# Mutating a minibinder against the UPF0235 protein G4N95_07930

Our target is the UPF0235 protein G4N95_07930 from an Anaerolineae bacterium.

Target sequence: MIRKKHPFTKGEKGAALAIRLIPRASKNEIVKVMDDGTVRIRITAPPVEGKANRALIKYLSKILDVSQSKIEIVAGKKSKNKLISIIGLNSRTVQKMILDKISRDSS

Starting binder sequence: EEESEEEERLYELVQSILEVLSEIAEYSTELFKFLIKRLGEIVEDEDEDSEARLEIFLGEVESVVEELKNQ

Structure prediction before any mutation:
């Protein structure tokens, strides 16, 4: 009869990012958040055969601490300008984590 | 680089839509998933109508969030 106090809220959170990808970089890094909110990201992988896309997903998985299966490129798979969906985090959390990463790397 | 003005306007509009979708996600993750995929389809088309389609889509998702708030 007594239930745990874990409410069954609709549980998965969701966020989206617009990314401007810079491939063939010397290191993986988040460069900045542009004035329009687009996140400029450098990836070492070349822009061939989906290598840059896979490296981007892996990088985002690492910095956001979410499974790669929760990250999807919903537009721009063949473009440097990409739309990314992320399940498991809300938008506020994703933005905070991105800004924190930029701050740590600037130091 | 000069083509970036048109690209910049397009991504400003996309960013406005993303803000609305983030709000929708707080009400329904499933609706968010559906709408983000629809946005991706519009952006992927890359036709000369993309800006107009995005403006229409923005109005549609704004209406959705207003309906969700009124429940």

Every structure and binding outcome we discuss is a computer prediction, and none has been measured at the bench.

## Trial 1: K37R

The K37R mutation is predicted to spare affinity for the target. K37, on the binder's second helix, has no consistent partner, whereas arginine forms a salt bridge with the target's E72. Elsewhere, binder Y11 settles against target D36, and binder Q15 loses its hydrogen bond to target T38. So a new salt bridge need not bring a net gain. The starting design remains our incumbent, the best design so far.

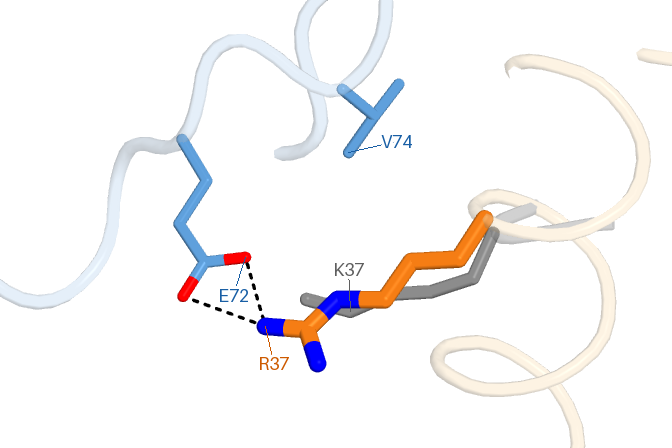
K37R beside the target's E72 and V74, with the old side chain in gray, the new one in orange and target residues in blue. Throughout, dashed lines are the polar contacts of just the one model drawn; the text goes by what most predictions agree on, which may be fewer bonds.

## Trial 2: S22T and A25S

It would seem that S22T and A25S together leave predicted affinity lower. Both sit on the first helix. S22 only grazes the target's S91, and threonine, with its extra methyl group, rests against it. Meanwhile A25 lies on the target's G14, and serine nearly loses that contact. A hydroxyl may suit this spot less well than alanine's methyl, but we cannot divide the blame, and we keep neither mutation.

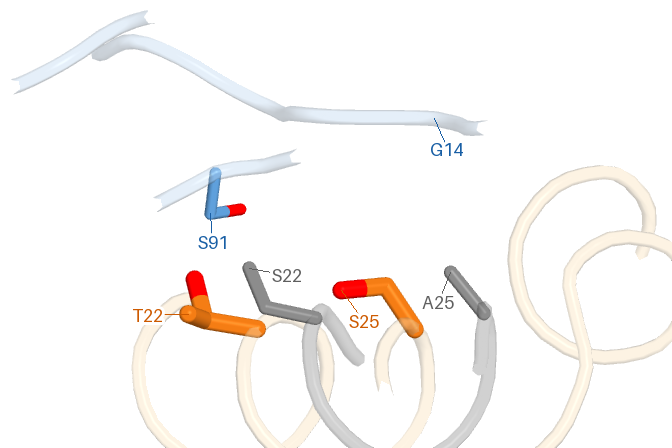
S22T and A25S, with the target's G14 and S91.

## Trial 3: Q15K

Relative to the incumbent, Q15K makes the predicted interaction much weaker. From the first helix, Q15 leans on the target's D36 and G37 and hydrogen-bonds to T38. You might expect lysine to welcome a nearby aspartate, yet the variant has no reliable placement on the target. Perhaps a charged tip is costly to tuck into this site. Glutamine stays.

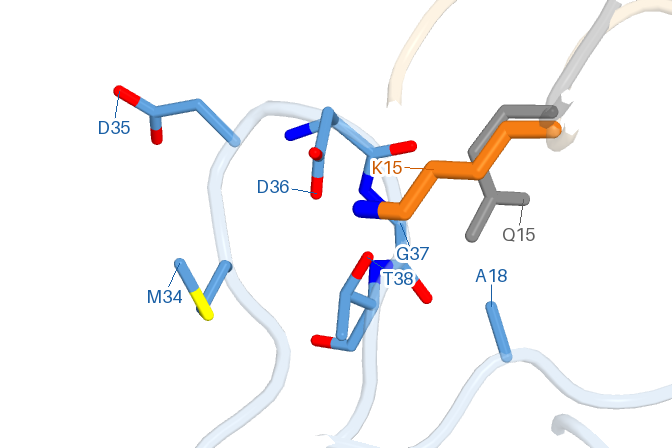
Q15K laid onto the incumbent's pose, near target residues including A18, D36, G37 and T38.

## Trial 4: E12Q and F32W

After E12Q and F32W, the predicted affinity is lower. The binder's position 12, on the first helix, makes no lasting contact with either side chain. F32, on the second helix, covers the target's G14, A15, A16 and I87. Tryptophan covers the same residues, but binder A25 comes away from target G14, and binder I36 from target S85. The larger ring plausibly props its neighbors off the surface, although no trial tests it alone. We drop both mutations.

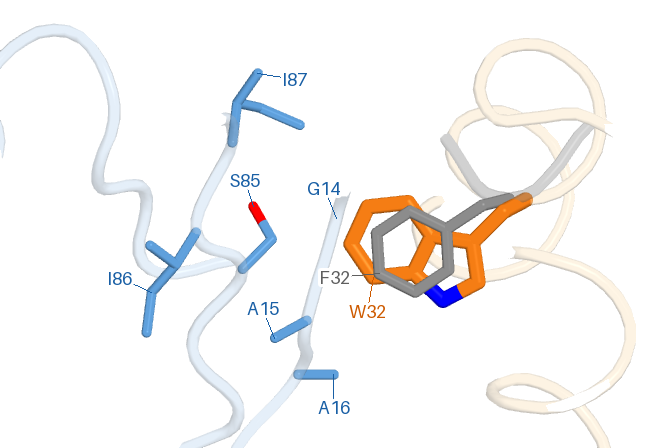
F32W against the target's G14, A15, A16, S85, I86 and I87.

## Trial 5: Y11S and A25H

Y11S with A25H gives a far worse binder, by prediction. On the first helix, Y11 rests on the target's N81 and A25 on its G14. We shrink a large side chain and enlarge a small one, and the resulting complex is too uncertain for us to read its contacts. Lost aromatic surface or new crowding could each be responsible. The incumbent stands.

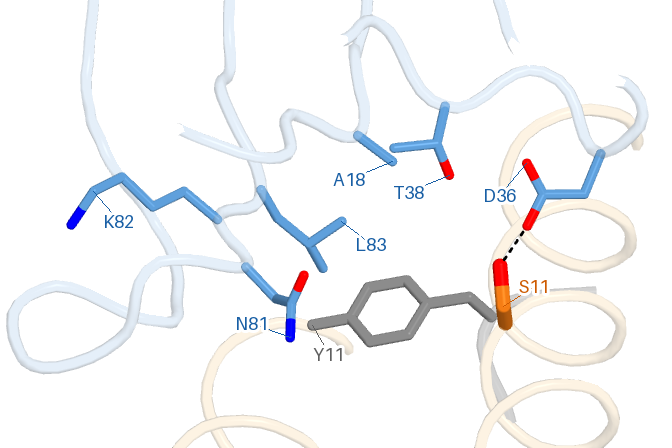
Y11S, with target residues including D36, T38, N81 and L83.

## Trial 6: L39N

Versus the incumbent, L39N is expected to bind far worse. L39 reaches from the second helix to L83 on a target strand, a site it shares with the binder's V14 and V43. With asparagine, no trustworthy pose emerges. The likely problem is a polar amide in a greasy cluster, where it gives up water and finds little to hydrogen-bond with. We keep leucine.

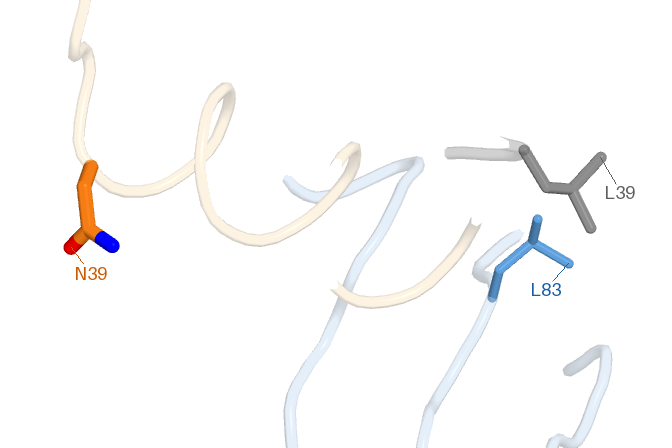
L39N laid onto the incumbent's pose, next to the target's L83.

## Trial 7: S28W

The S28W mutation severely compromises predicted affinity. S28 lies in the loop between the first two helices and has no regular contact with the target. With tryptophan, the binder's position becomes uncertain, so contacts tell us little. Serines at such junctions often cap the next helix, and the damage may be to the binder's own shape. S28 stays.

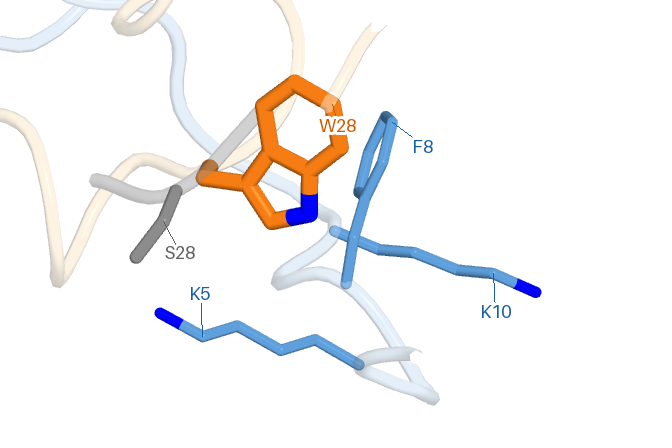
S28W, with the target's K5, F8 and K10.

## Trial 8: R38K

It would seem that R38K leaves predicted affinity about where it was. Neither side chain at this second-helix position holds on to the target, and the positive charge is preserved. Binder Y11 does pick up a hydrogen bond to target N81, with no evident benefit. The incumbent is unchanged.

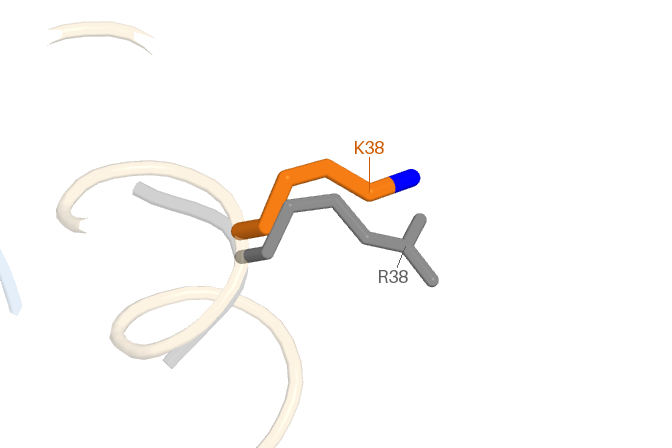
R38K, with no target residue close enough to be drawn.

## Trial 9: Q15A

Relative to the incumbent, Q15A makes the modelled interaction weaker. Alanine still touches the target's D36, but gives up G37 and the hydrogen bond to T38. A new contact between binder L18 and target A18 does not make up the difference. The setback is milder than with lysine, which suggests that leaving this site underfilled costs less than putting a positive charge in it. We retain Q15.

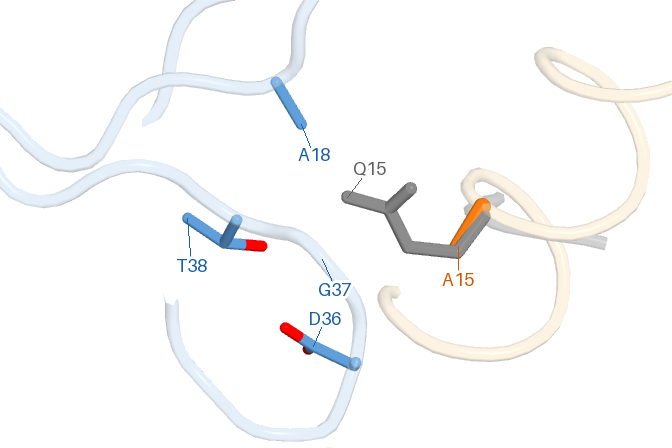
Q15A, with the target's A18, D36, G37 and T38.

## Trial 10: S28L

After S28L, the computed affinity is much lower. We are back at the loop serine that has no firm target contact, and leucine, like tryptophan, leaves no dependable pose. Both replacements are larger and hydrophobic, so I infer that the turn needs serine's small size, its hydroxyl, or both. We discard the mutation.

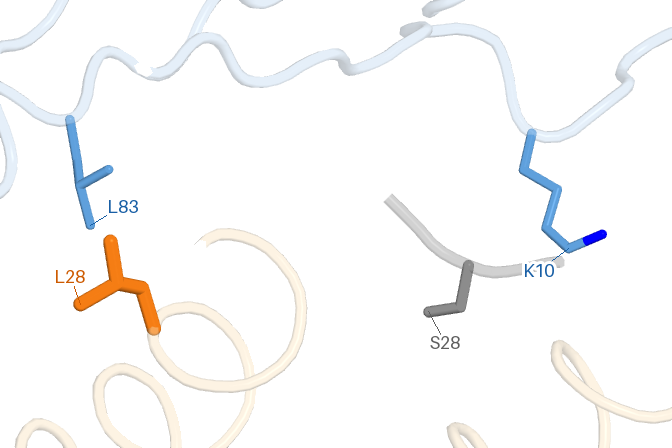
S28L laid onto the incumbent's pose, with the target's K10 and L83.

## Trial 11: Y27L

Y27L brings no real change in predicted binding. At the end of the first helix, neither tyrosine nor leucine maintains a contact with the target. Notice that leucine is tolerated here, just one residue from the sensitive S28. With nothing gained, Y27 stays.

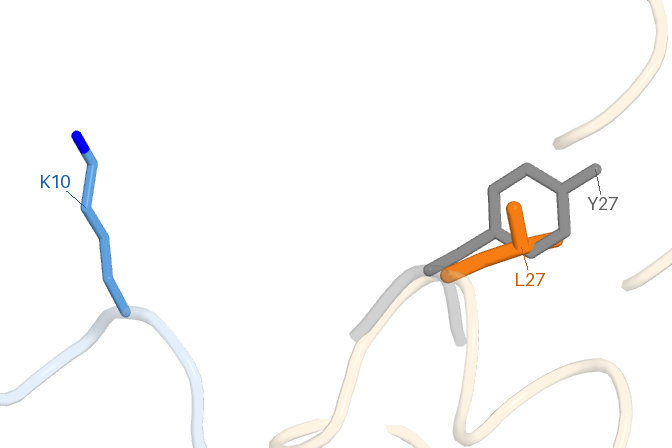
Y27L, near the target's K10.

## Trial 12: A25R

Versus the incumbent, A25R is predicted to bind far worse. Alanine sits against the target's G14, and with arginine we get no credible docking arrangement. Glycine has no side chain, so a helix can approach its backbone closely, probably leaving no room for a long, charged residue. That reading fits the earlier variant containing A25H, too. Alanine remains.

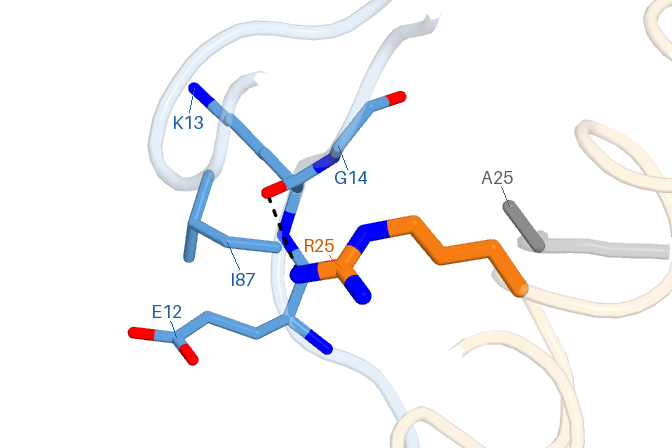
A25R, with the target's E12, K13, G14 and I87.

## Trial 13: E44D

The E44D mutation boosts predicted affinity. E44, on the second helix, hydrogen-bonds to the backbone of the target's G76. Aspartate keeps that bond and also nestles against target A75. Being one methylene shorter, it may make the same bond from closer in, with less flexibility to surrender. This variant becomes the incumbent.

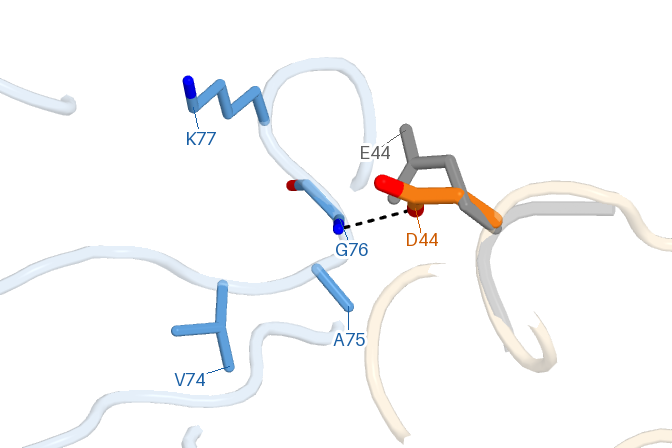
E44D, with the target's V74, A75, G76 and K77.

## Trial 14: E26L

It would seem that E26L leaves predicted affinity lower. E26, late in the first helix, just brushes the target's N90, and leucine finds no stable partner. So faint a contact hardly explains the result, though an exposed position may simply prefer a polar residue. We stay with the E44D design.

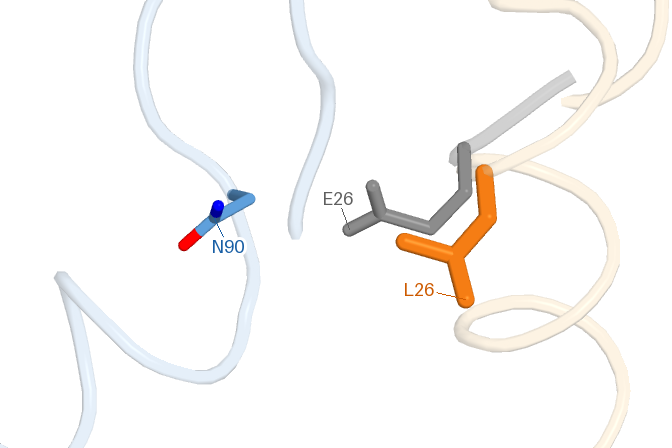
E26L, near the target's N90.

## Trial 15: S22N

Relative to the incumbent, S22N makes the predicted interaction stronger. In the current design, S22 hydrogen-bonds to the target's S91. Asparagine reaches the backbone of target A16, hydrogen-bonds there, and fits against both A16 and S91. Binder L18 also gains target A18, and binder F32 gains target S85, while binder Q15 slips off target G37.

An amide suits a strand's available backbone groups, and its reach may be what serine and threonine lack. We carry S22N forward alongside E44D.

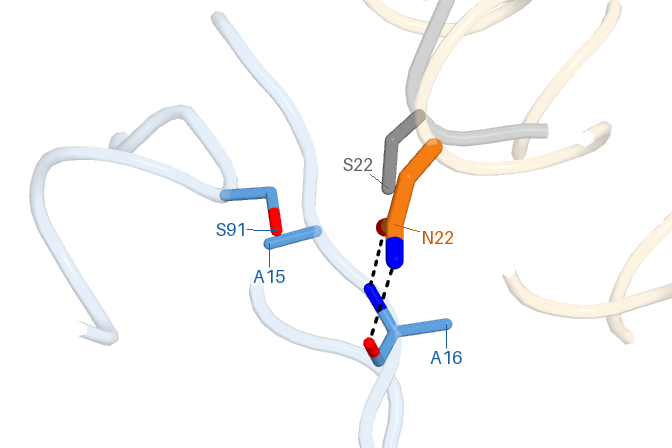
S22N, with the target's A15, A16 and S91.

## Trial 16: Y11H and Q15M

After Y11H and Q15M, the predicted affinity is higher. In the incumbent, both first-helix residues hydrogen-bond to the target's T38, and Q15 also touches its D36. Now histidine bonds to both D36 and T38, while methionine lies across target A18 and G37. A salt bridge from binder E3 to target R20 disappears.

The pair appears to divide the work, with histidine taking the polar partners and methionine supplying nonpolar cover. Methionine has the length alanine lacks, without lysine's charge. Neither mutation is tested alone, so they share the credit, and we keep both.

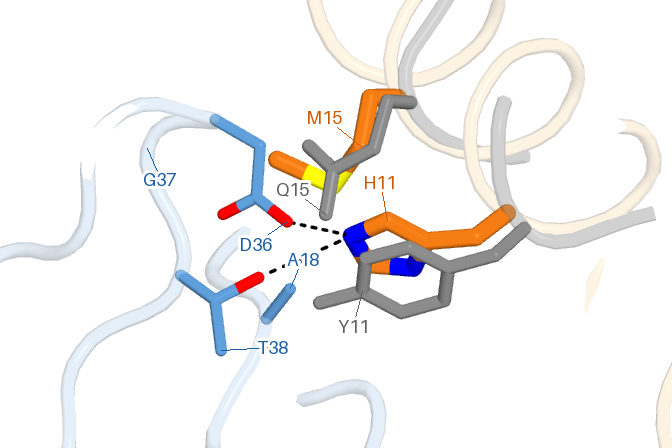
Y11H and Q15M, with the target's A18, D36, G37 and T38.

## The resulting design

Our best design carries Y11H, Q15M, S22N and E44D. It is predicted to bind far better than the starting design, with a confidently modelled interface.

Final binder sequence: EEESEEEERLHELVMSILEVLNEIAEYSTELFKFLIKRLGEIVDDEDEDSEARLEIFLGEVESVVEELKNQ

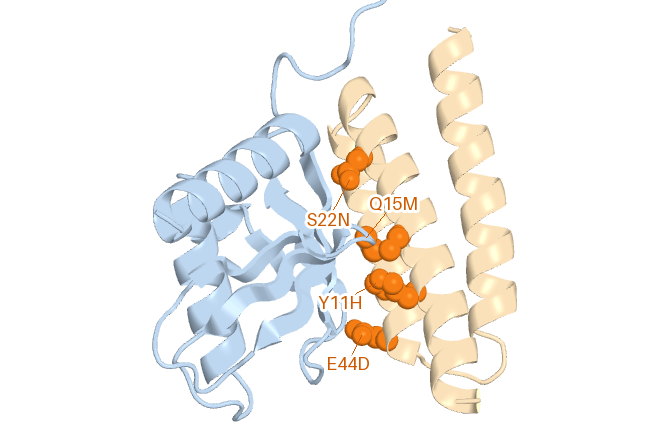
The whole final complex, with the target in pale blue, the binder in pale orange and the side chains that differ from the start as orange spheres.

## What this target wants

The predictions favor two helices laying nonpolar side chains across the target's strands. Binder V14 and L39 meet target L83, L18 meets A18, I36 meets V74 and S85, and V43 meets A75. Binder F32 spans the target's G14 to A16, S85 and I87, while little A25 allows a close approach to G14.

Around that core, they favor polar groups of the right reach. Binder N22 bonds to the target's A16 backbone and S91, and D44 to its G76 backbone. Binder H11 bonds to target D36 and T38, paired with the long, uncharged M15. Binder T29 and K33 engage the backbone and the charge of target E12, respectively. The loop does best with S28, which, like Y27, touches target F8 in the final complex.

The predictions argue against lysine or alanine at binder position 15, bulk at 25, leucine at 26, large hydrophobic residues at 28 and a polar amide at 39. Tryptophan at 32 is suspect, though only tested in a pair. Conservative swaps at 37 and 38 offer little. The computed gains all come from refining positions that already touch the target.